# Reshaping a minibinder against a LexA family protein

The target is a LexA family protein from Hymenobacter. Its binding site consists mostly of β-strands, with aromatic and aliphatic side chains bordered by charged ones.

Target sequence: MDLNRLMLRHPDASFLARAVGESMTGAGIHDGDVLAVDRSMRAQNGDIVVACVEGEYTVKRLEKRPDSAALIAANPAYKPIVVRNADDLRIFGVVVAVLHPLVGEGRRGRELRIKN

Starting binder, 93 residues: SKKEEEEIKANIEKLKKLEKEIEKVKEILEKLDKNDKEGRRKAYEKLFKIQENVNKIIKFVNKIGPNPSPSYKILKKLLDSILDKLLDEIKIQ

Structure prediction before any mutation:
């Protein structure tokens, strides 16, 4: 699938980033996957988001709380990131799709496949 | 059309400039201390800004649709290459 066509729905708002590590494997996001991130959406409780906390970008599940928020890994080996002042959490965007490469990085070429 | 061809060529030149900007950010990232979180955040913000500009070119490509022009094929190949380069640099844990 052409990455350009994947972004057709929201080309000005859709960003791509590569997932690294294992924190979201329980949500079907694995090391090396490509995240399609929609910046036009307002993040809701339970959404998977790319967020900036303390100067670092991360991908986690958003848990909204009355006066705070938490960024929850989809992996029990990782502890929640609790943001006690909601103003210290910057949501970059909502992850709306995950593309899983079928071949390794050394043989990937320029095409990626989308997994359901 | 002749106007479409001129726009295609202009966007090729924009992508070449954006490619050079990506290489500059890549060099910054390669030289950063692993513990320099602020430096890495700033580098990622530059990459996100570059991707915003690439997205405008994606919007142009979508508007004109498939095109037999040799320049259009060059634009598409360069666009795909630049997206791959951005993904190599924008890694989120």
């Amino acid at each position: 699938m052409d990455l350009n066509r994947l972004m057709l729905r929201h080309p000005d708002a859709s960003f791509l980033a590569r997932a690294v590590g294992e924190s979201m494997t329980g949500a079907g996001i694995h090391d090396g996957d490509v995240l399609a991130v929609d910046r036009s959406m307002r993040a809701q409780n339970g959404d998977i988001v790319v967020a900036c906390v303390e100067g670092e970008y991360t991908v986690k599940r958003l848990e909204k709380r009355p006066d705070s928020a938490a960024l929850i890994a989809a992996n029990p080996a990782y502890k929640p990131i609790v943001v006690r002042n909601a103003d210290d959490l910057r949501i970059f965007g909502v992850v709306v799709a995950v593309l899983h490469p079928l071949v390794g990085e050394g043989r990937r070429g320029r095409e990626l496949r989308i997994k359901n | 059309s002749k106007k479409e061809e001129e726009e295609i060529k202009a966007n090729i030149e924009k992508l070449k400039k954006l490619e050079k900007e990506i290489e500059k950010v890549k060099e910054i990232l390669e030289k950063l201390d692993k513990n320099d979180k602020e430096g890495r955040r700033k580098a990622y913000e530059k990459l996100f800004k570059i991707q915003e500009n690439v997205n405008k070119i994606i919007k142009f490509v979508n508007k004109i649709g498939p095109n037999p022009s040799p320049s259009y094929k060059i634009l598409k190949k360069l666009l795909d290459s630049i997206l791959d380069k951005l993904l190599d640099e924008i890694k989120i844990q």

The binder's second helix lies across target Phe15, Tyr57 and Phe92, and its third helix reaches target Leu16 and Val34. A short terminal strand pairs with the target backbone at Arg18 and Val20.

All structures here are computed, and every verdict on binding comes from a prediction about the interface, not a measurement. Each candidate makes its changes to the incumbent, the best binder so far, and is compared with it.

## 1. Aspartate 84 to glutamate

Binder Asp84, on the third helix, only grazes target Leu3. The predicted effect of lengthening it is neutral, so the starting design stays. Glu84 forms a salt bridge with target Arg18, but the attraction may be offset by the cost of shedding water and restraining a flexible side chain.

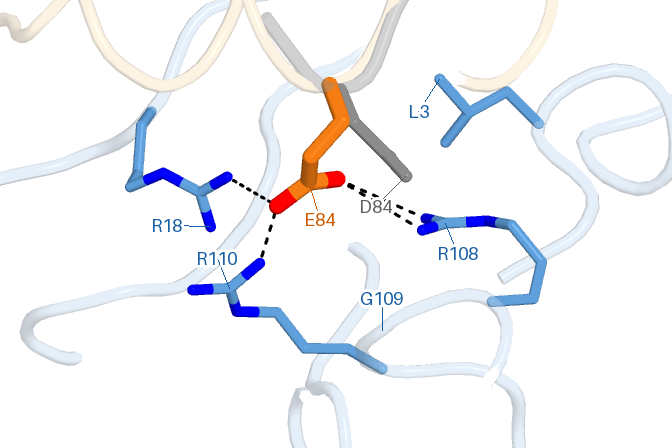
Aspartate 84 to glutamate, with the old side chain in gray, the new one in orange and target residues, including Leu3 and Arg18, in blue. Each close-up shows one of several predicted models, with close polar atoms joined by dashes; the text goes by what most predictions agree on, which may be fewer bonds.

## 2. Tyrosine 44 to isoleucine

On the second helix, binder Tyr44 rests against target Tyr57. With isoleucine there, the candidate is more likely to bind, by the model, and becomes the incumbent.

Ile44 keeps that contact, while binder Glu45 now touches the same tyrosine and hydrogen-bonds to it. The smaller hydrophobic side chain probably gives its neighbors room to settle around the target ring.

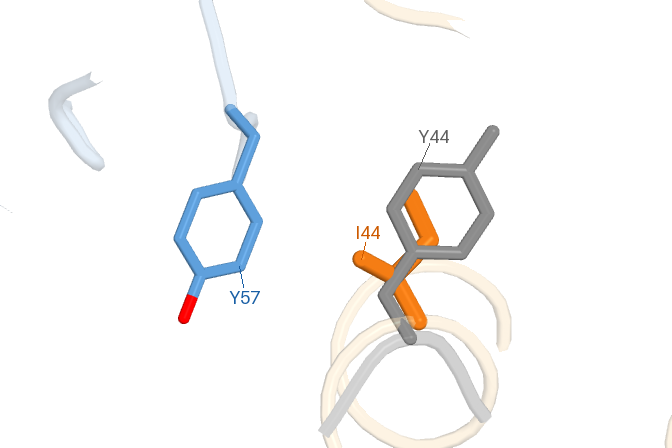
Tyrosine 44 to isoleucine, beside target Tyr57.

## 3. Aspartate 80 to asparagine

In the incumbent, Asp80 on the third helix has no lasting contact with the target. Removing its charge is expected to leave affinity about the same, and aspartate stays. Asn80 only brushes target Asp2 and Asn4, which suggests there is little repulsion to relieve.

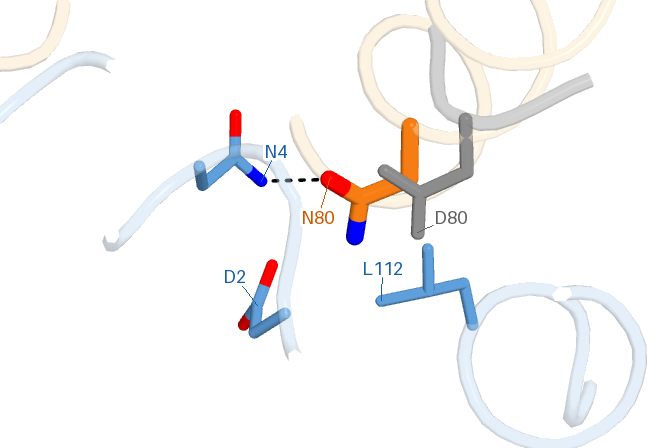
Aspartate 80 to asparagine, with target Asp2 and Asn4.

## 4. Lysine 37 to glutamate and isoleucine 58 to leucine

Both positions are on the second helix. Binder Lys37 lies against target Glu56 and forms a salt bridge with it, while binder Ile58 touches target Met7. Together the changes are expected to reduce affinity, and neither is kept.

Glu37 puts a negative charge beside target Glu56, and Leu58 contacts target Asn4 and Met7. Turning attraction into repulsion is a plausible cause, although this candidate cannot separate the two changes.

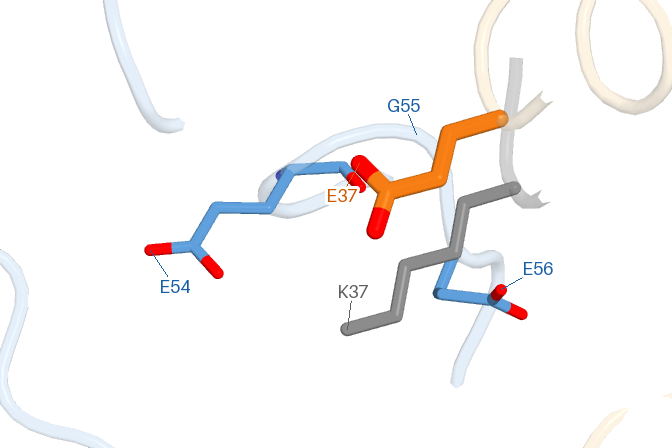
Lysine 37 to glutamate, with target Glu54, Gly55 and Glu56.

## 5. Glutamate 45 to arginine

Binder Glu45, on the second helix, touches and hydrogen-bonds to target Tyr57 and forms a salt bridge with target Arg90. Reversing its charge has a negative predicted effect, so the incumbent stands.

Arg45 loses both polar interactions and hardly reaches the tyrosine. An acid seems better suited here because it can accept a hydrogen bond while countering the target's positive charge.

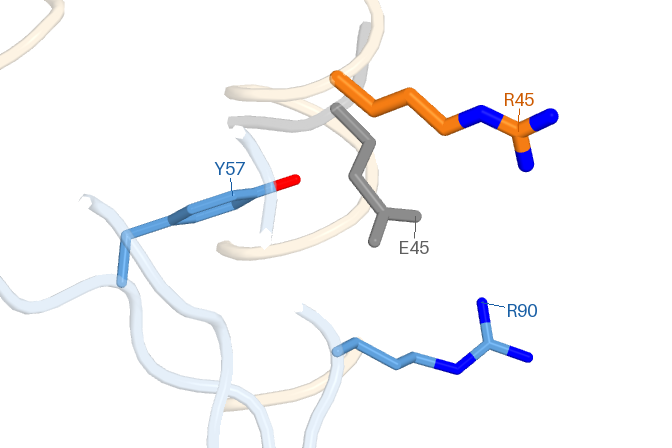
Glutamate 45 to arginine, near target Tyr57 and Arg90.

## 6. Phenylalanine 48 to valine

One helical turn along, binder Phe48 sits among target Phe15, Tyr57 and Phe92. By the model, the valine candidate is far less likely to bind, and it is dropped.

Val48 still touches both phenylalanines but misses the tyrosine. Binder Lys37 also loses its hold on target Glu56, as does binder Arg41 on target Cys52. Valine is probably too short to fill this aromatic patch, disturbing how the helix sits.

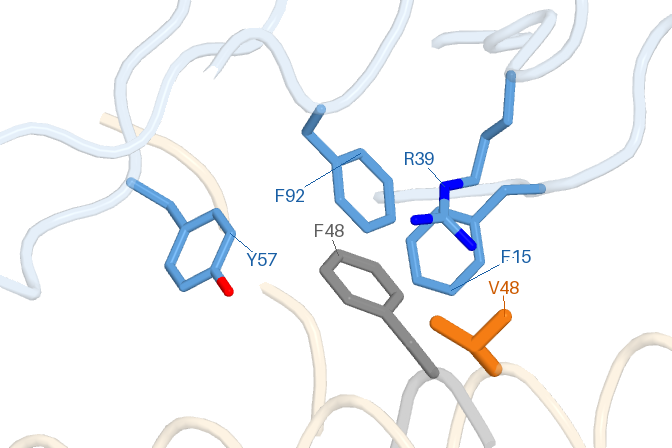
Phenylalanine 48 to valine, among target Phe15, Tyr57 and Phe92.

## 7. Lysine 85 to tyrosine

Binder Lys85, on the third helix, makes no consistent target contact. The predicted effect of tyrosine is negative, and lysine is retained.

Tyr85 finds no partner either. Elsewhere, binder Asp88 comes near the like charge of target Glu105, and binder Lys59 stops resting on target Asp12. These indirect shifts do not clearly explain the result.

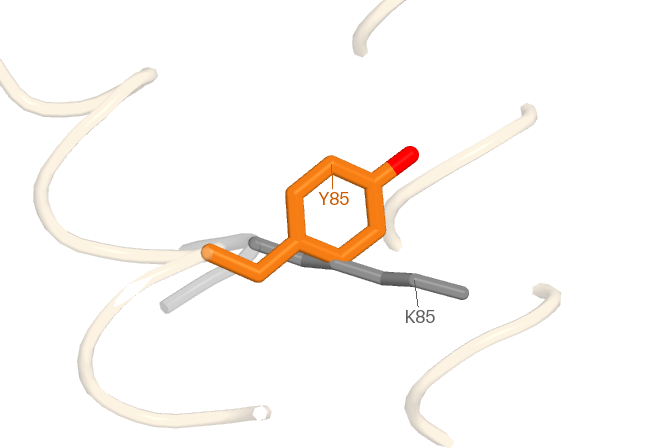
Lysine 85 to tyrosine, with no target residue close enough to draw.

## 8. Leucine 83 to threonine

From the third helix, binder Leu83 leans on target Leu3. Threonine is expected to enhance affinity, and it joins Ile44 in the incumbent.

Thr83 only skims target Leu16, binder Gln51 loses its packing against that residue, and binder Asp88 approaches target Glu105, another acid. The contacts do not account for the gain.

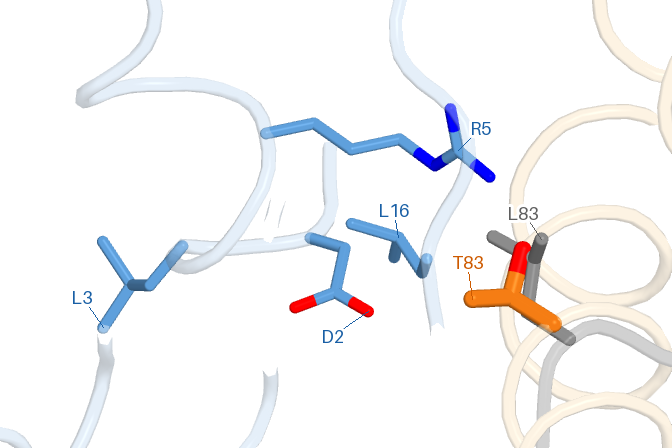
Leucine 83 to threonine, with target Asp2, Leu3, Arg5 and Leu16.

## 9. Isoleucine 58 to asparagine

Binder Ile58 now lies against target Asp12. The asparagine candidate is about as likely to bind, by the model, so isoleucine remains. Asn58 has no stable target contact, while binder Asp88 gains a salt bridge with target Arg18. Hydrophobic packing at position 58 appears to contribute little.

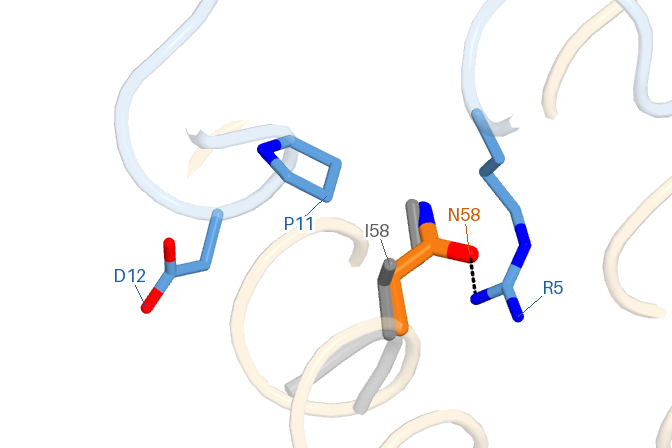
Isoleucine 58 to asparagine, with target Arg5, Pro11 and Asp12.

## 10. Phenylalanine 48 to tyrosine

In this incumbent, Phe48 contacts target Tyr57 and Phe92. Adding a hydroxyl to its ring has a strongly negative predicted effect, and the change is discarded.

Tyr48 touches target Phe15 and Phe92 but not Tyr57. Binder Glu45 also stops packing against that tyrosine, and the salt bridge from binder Lys37 to target Glu56 disappears. The hydroxyl may be too bulky or too polar for the space, displacing the ring.

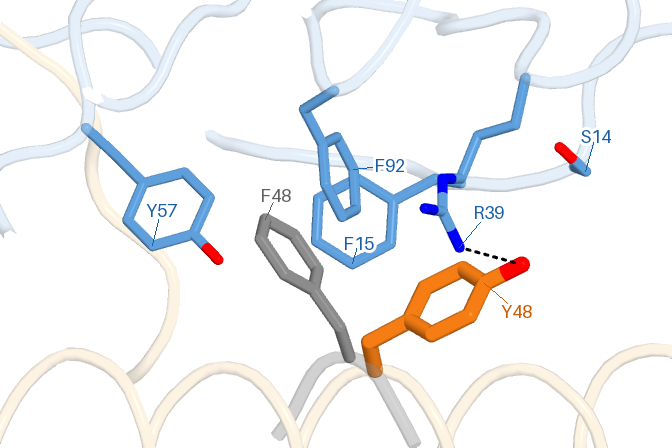
Phenylalanine 48 to tyrosine, with target Phe15, Tyr57 and Phe92.

## 11. Phenylalanine 48 to methionine

Here a flexible hydrophobic chain replaces the binder ring that meets target Tyr57 and Phe92. This is expected to reduce affinity, so Phe48 stays.

Met48 preserves both contacts, which may be why the loss is milder than with valine or tyrosine. It probably cannot match the close fit of a flat, rigid ring among aromatic neighbors.

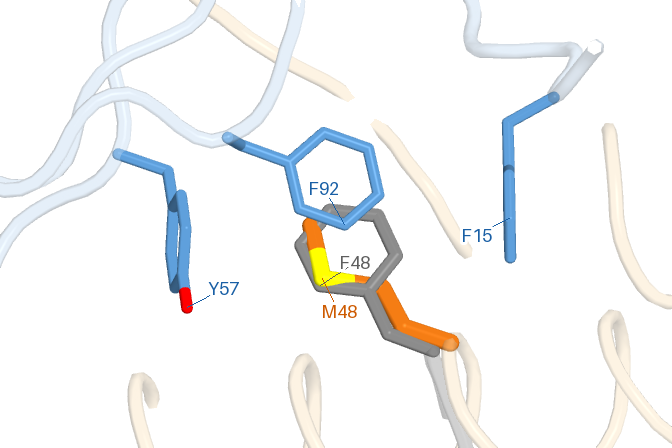
Phenylalanine 48 to methionine, beside target Phe15, Tyr57 and Phe92.

## 12. Isoleucine 44 to tyrosine

Binder Ile44 touches target Tyr57, and this change restores the starting residue with Thr83 now present. The model rates the candidate less likely to bind, and Ile44 is kept.

Tyr44 still meets the target tyrosine, but binder Arg41 no longer does. As in candidate 2, the difference seems to lie in how much room position 44 leaves its neighbors.

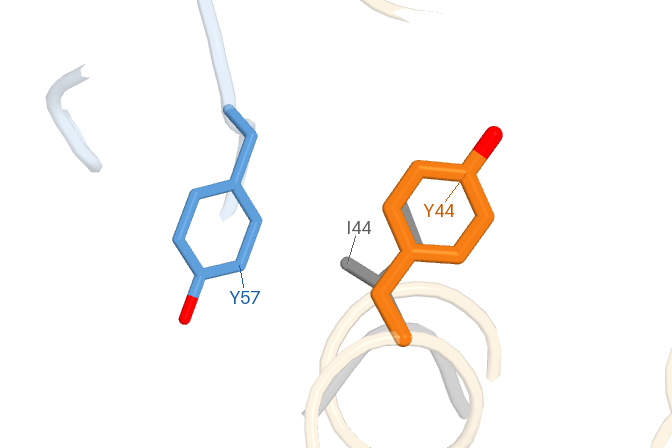
Isoleucine 44 to tyrosine, next to target Tyr57.

## 13. Glutamate 45 to aspartate and leucine 87 to valine

Binder Glu45 engages target Tyr57 and Arg90, while binder Leu87, on the third helix, covers target Leu16, Ala17 and Val34. The predicted effect of shortening both is positive, and the pair enters the incumbent.

Asp45 keeps the hydrogen bond and salt bridge, though it no longer packs against the tyrosine. Val87 contacts target Leu16, Arg18 and Val34. Binder Asp88 gains a salt bridge with target Arg18, and binder Arg41 is no longer near the like charge of target Arg90. Shorter side chains may allow better charge pairing nearby, but neither change can be credited alone.

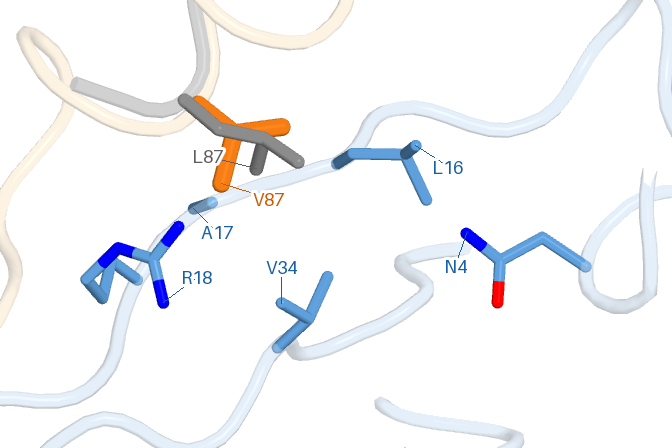
Leucine 87 to valine, with target Leu16, Ala17, Arg18 and Val34.

## 14. Leucine 79 to glutamine

Binder Leu79, on the third helix, currently has no persistent partner on the target. Glutamine makes essentially no predicted difference and is not adopted. Gln79 also stays clear of the target, suggesting that polarity here matters little to the interface.

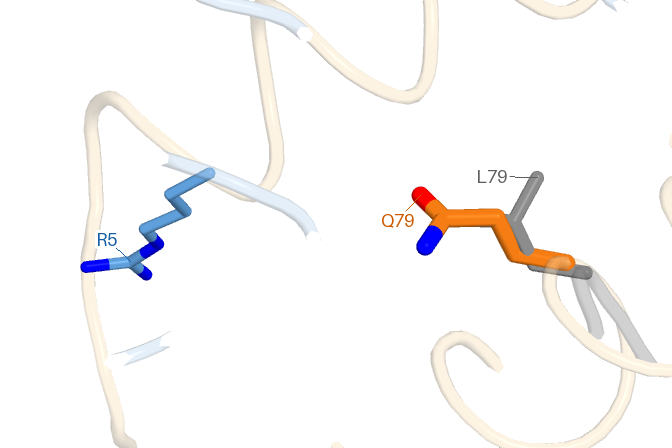
Leucine 79 to glutamine, with target Arg5.

## 15. Aspartate 88 to glutamate

Near the end of the third helix, binder Asp88 forms a salt bridge with target Arg18. Expected affinity is about the same with glutamate, so the incumbent holds. Glu88 makes the same bridge, perhaps because the flexible arginine accommodates either length.

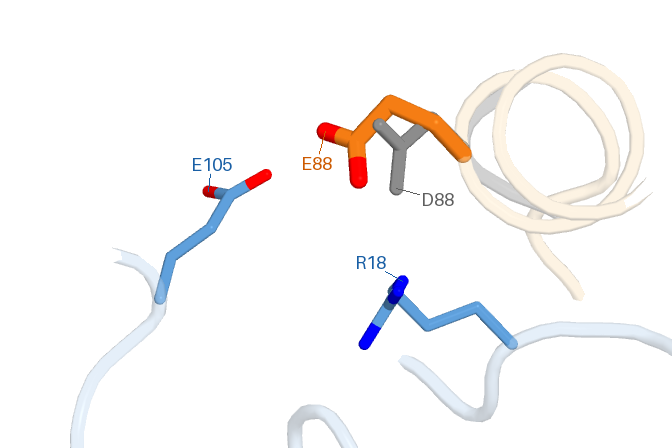
Aspartate 88 to glutamate, with target Arg18 and Glu105.

## 16. Asparagine 55 to isoleucine

Binder Asn55, on the second helix, hydrogen-bonds to the backbone of target Ser14. The predicted effect of isoleucine is neutral, and asparagine remains.

Ile55 gives up that bond and nestles against target Met7 and Phe15, while binder Asn62 gains contact with target Leu8. The added packing may roughly repay the lost polar interaction.

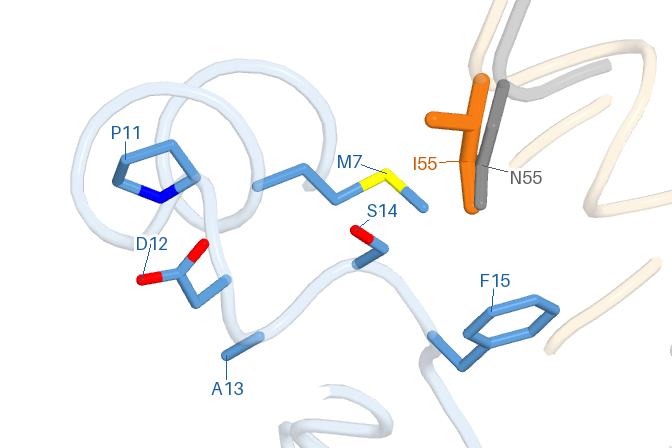
Asparagine 55 to isoleucine, near target Met7, Ser14 and Phe15.

## 17. Isoleucine 58 to leucine and isoleucine 92 to serine

Binder Ile58 has no regular target contact in this incumbent. Binder Ile92, in the terminal strand, makes backbone hydrogen bonds with target Arg18 and Val20 and packs against target Tyr57, Thr58 and Val59. The candidate is far less likely to bind, by the model, and both changes are rejected.

The model cannot place this binder reliably, so its new contacts are unknown. A small, polar serine may remove the hydrophobic anchor that holds the strand in place. That is the likelier explanation, since candidate 4 still docks with Leu58, but neither change is tested alone.

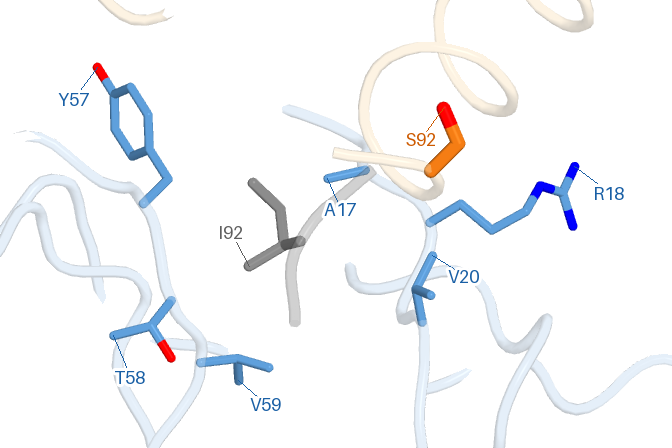
Isoleucine 92 to serine, with the candidate laid onto the incumbent's pose beside target Arg18, Val20, Tyr57, Thr58 and Val59.

## The resulting design

Candidate 13 is the best overall and is, by the model, far more likely to bind than the starting design, with a confidently predicted interface. It carries tyrosine 44 to isoleucine, glutamate 45 to aspartate, leucine 83 to threonine and leucine 87 to valine.

Final sequence: SKKEEEEIKANIEKLKKLEKEIEKVKEILEKLDKNDKEGRRKAIDKLFKIQENVNKIIKFVNKIGPNPSPSYKILKKLLDSITDKLVDEIKIQ

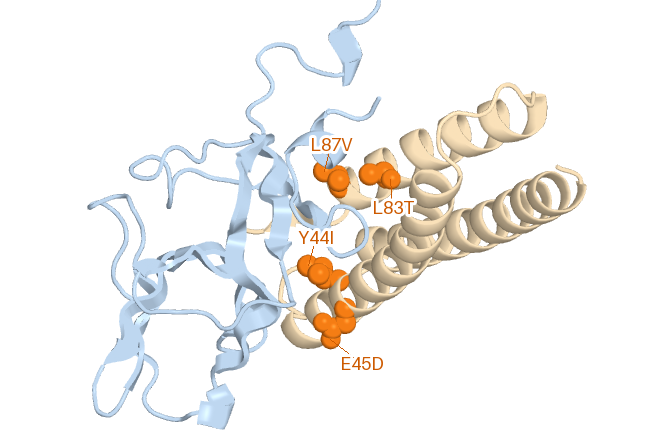
The whole final complex, with the target in pale blue, the binder in pale orange and side chains that differ from the start as orange spheres.

## What this target wants from a binder

On the binder's second helix, the predictions favor a close fit around target Tyr57. Phenylalanine at 48 suits the patch this tyrosine forms with target Phe15 and Phe92. Isoleucine is preferred to tyrosine at 44, and an acid at 45 links target Tyr57 and Arg90.

On the third helix, they favor threonine over leucine at 83, for unclear reasons, and valine at 87 against target Leu16 and Val34, tested only together with binder Asp45. Either acid at 88 pairs with target Arg18. The terminal strand keeps its backbone pairing with the target, probably anchored by hydrophobic binder Ile92. Binder positions 55, 79, 80 and 84 tolerate the alternatives tried, and 58 tolerates asparagine.

The predictions argue against valine or tyrosine at binder position 48 and, less strongly, methionine. They also disfavor arginine at 45 and tyrosine at 85. On the weaker evidence of paired changes, they favor keeping an acid out of position 37, beside target Glu56, and a small polar residue out of position 92.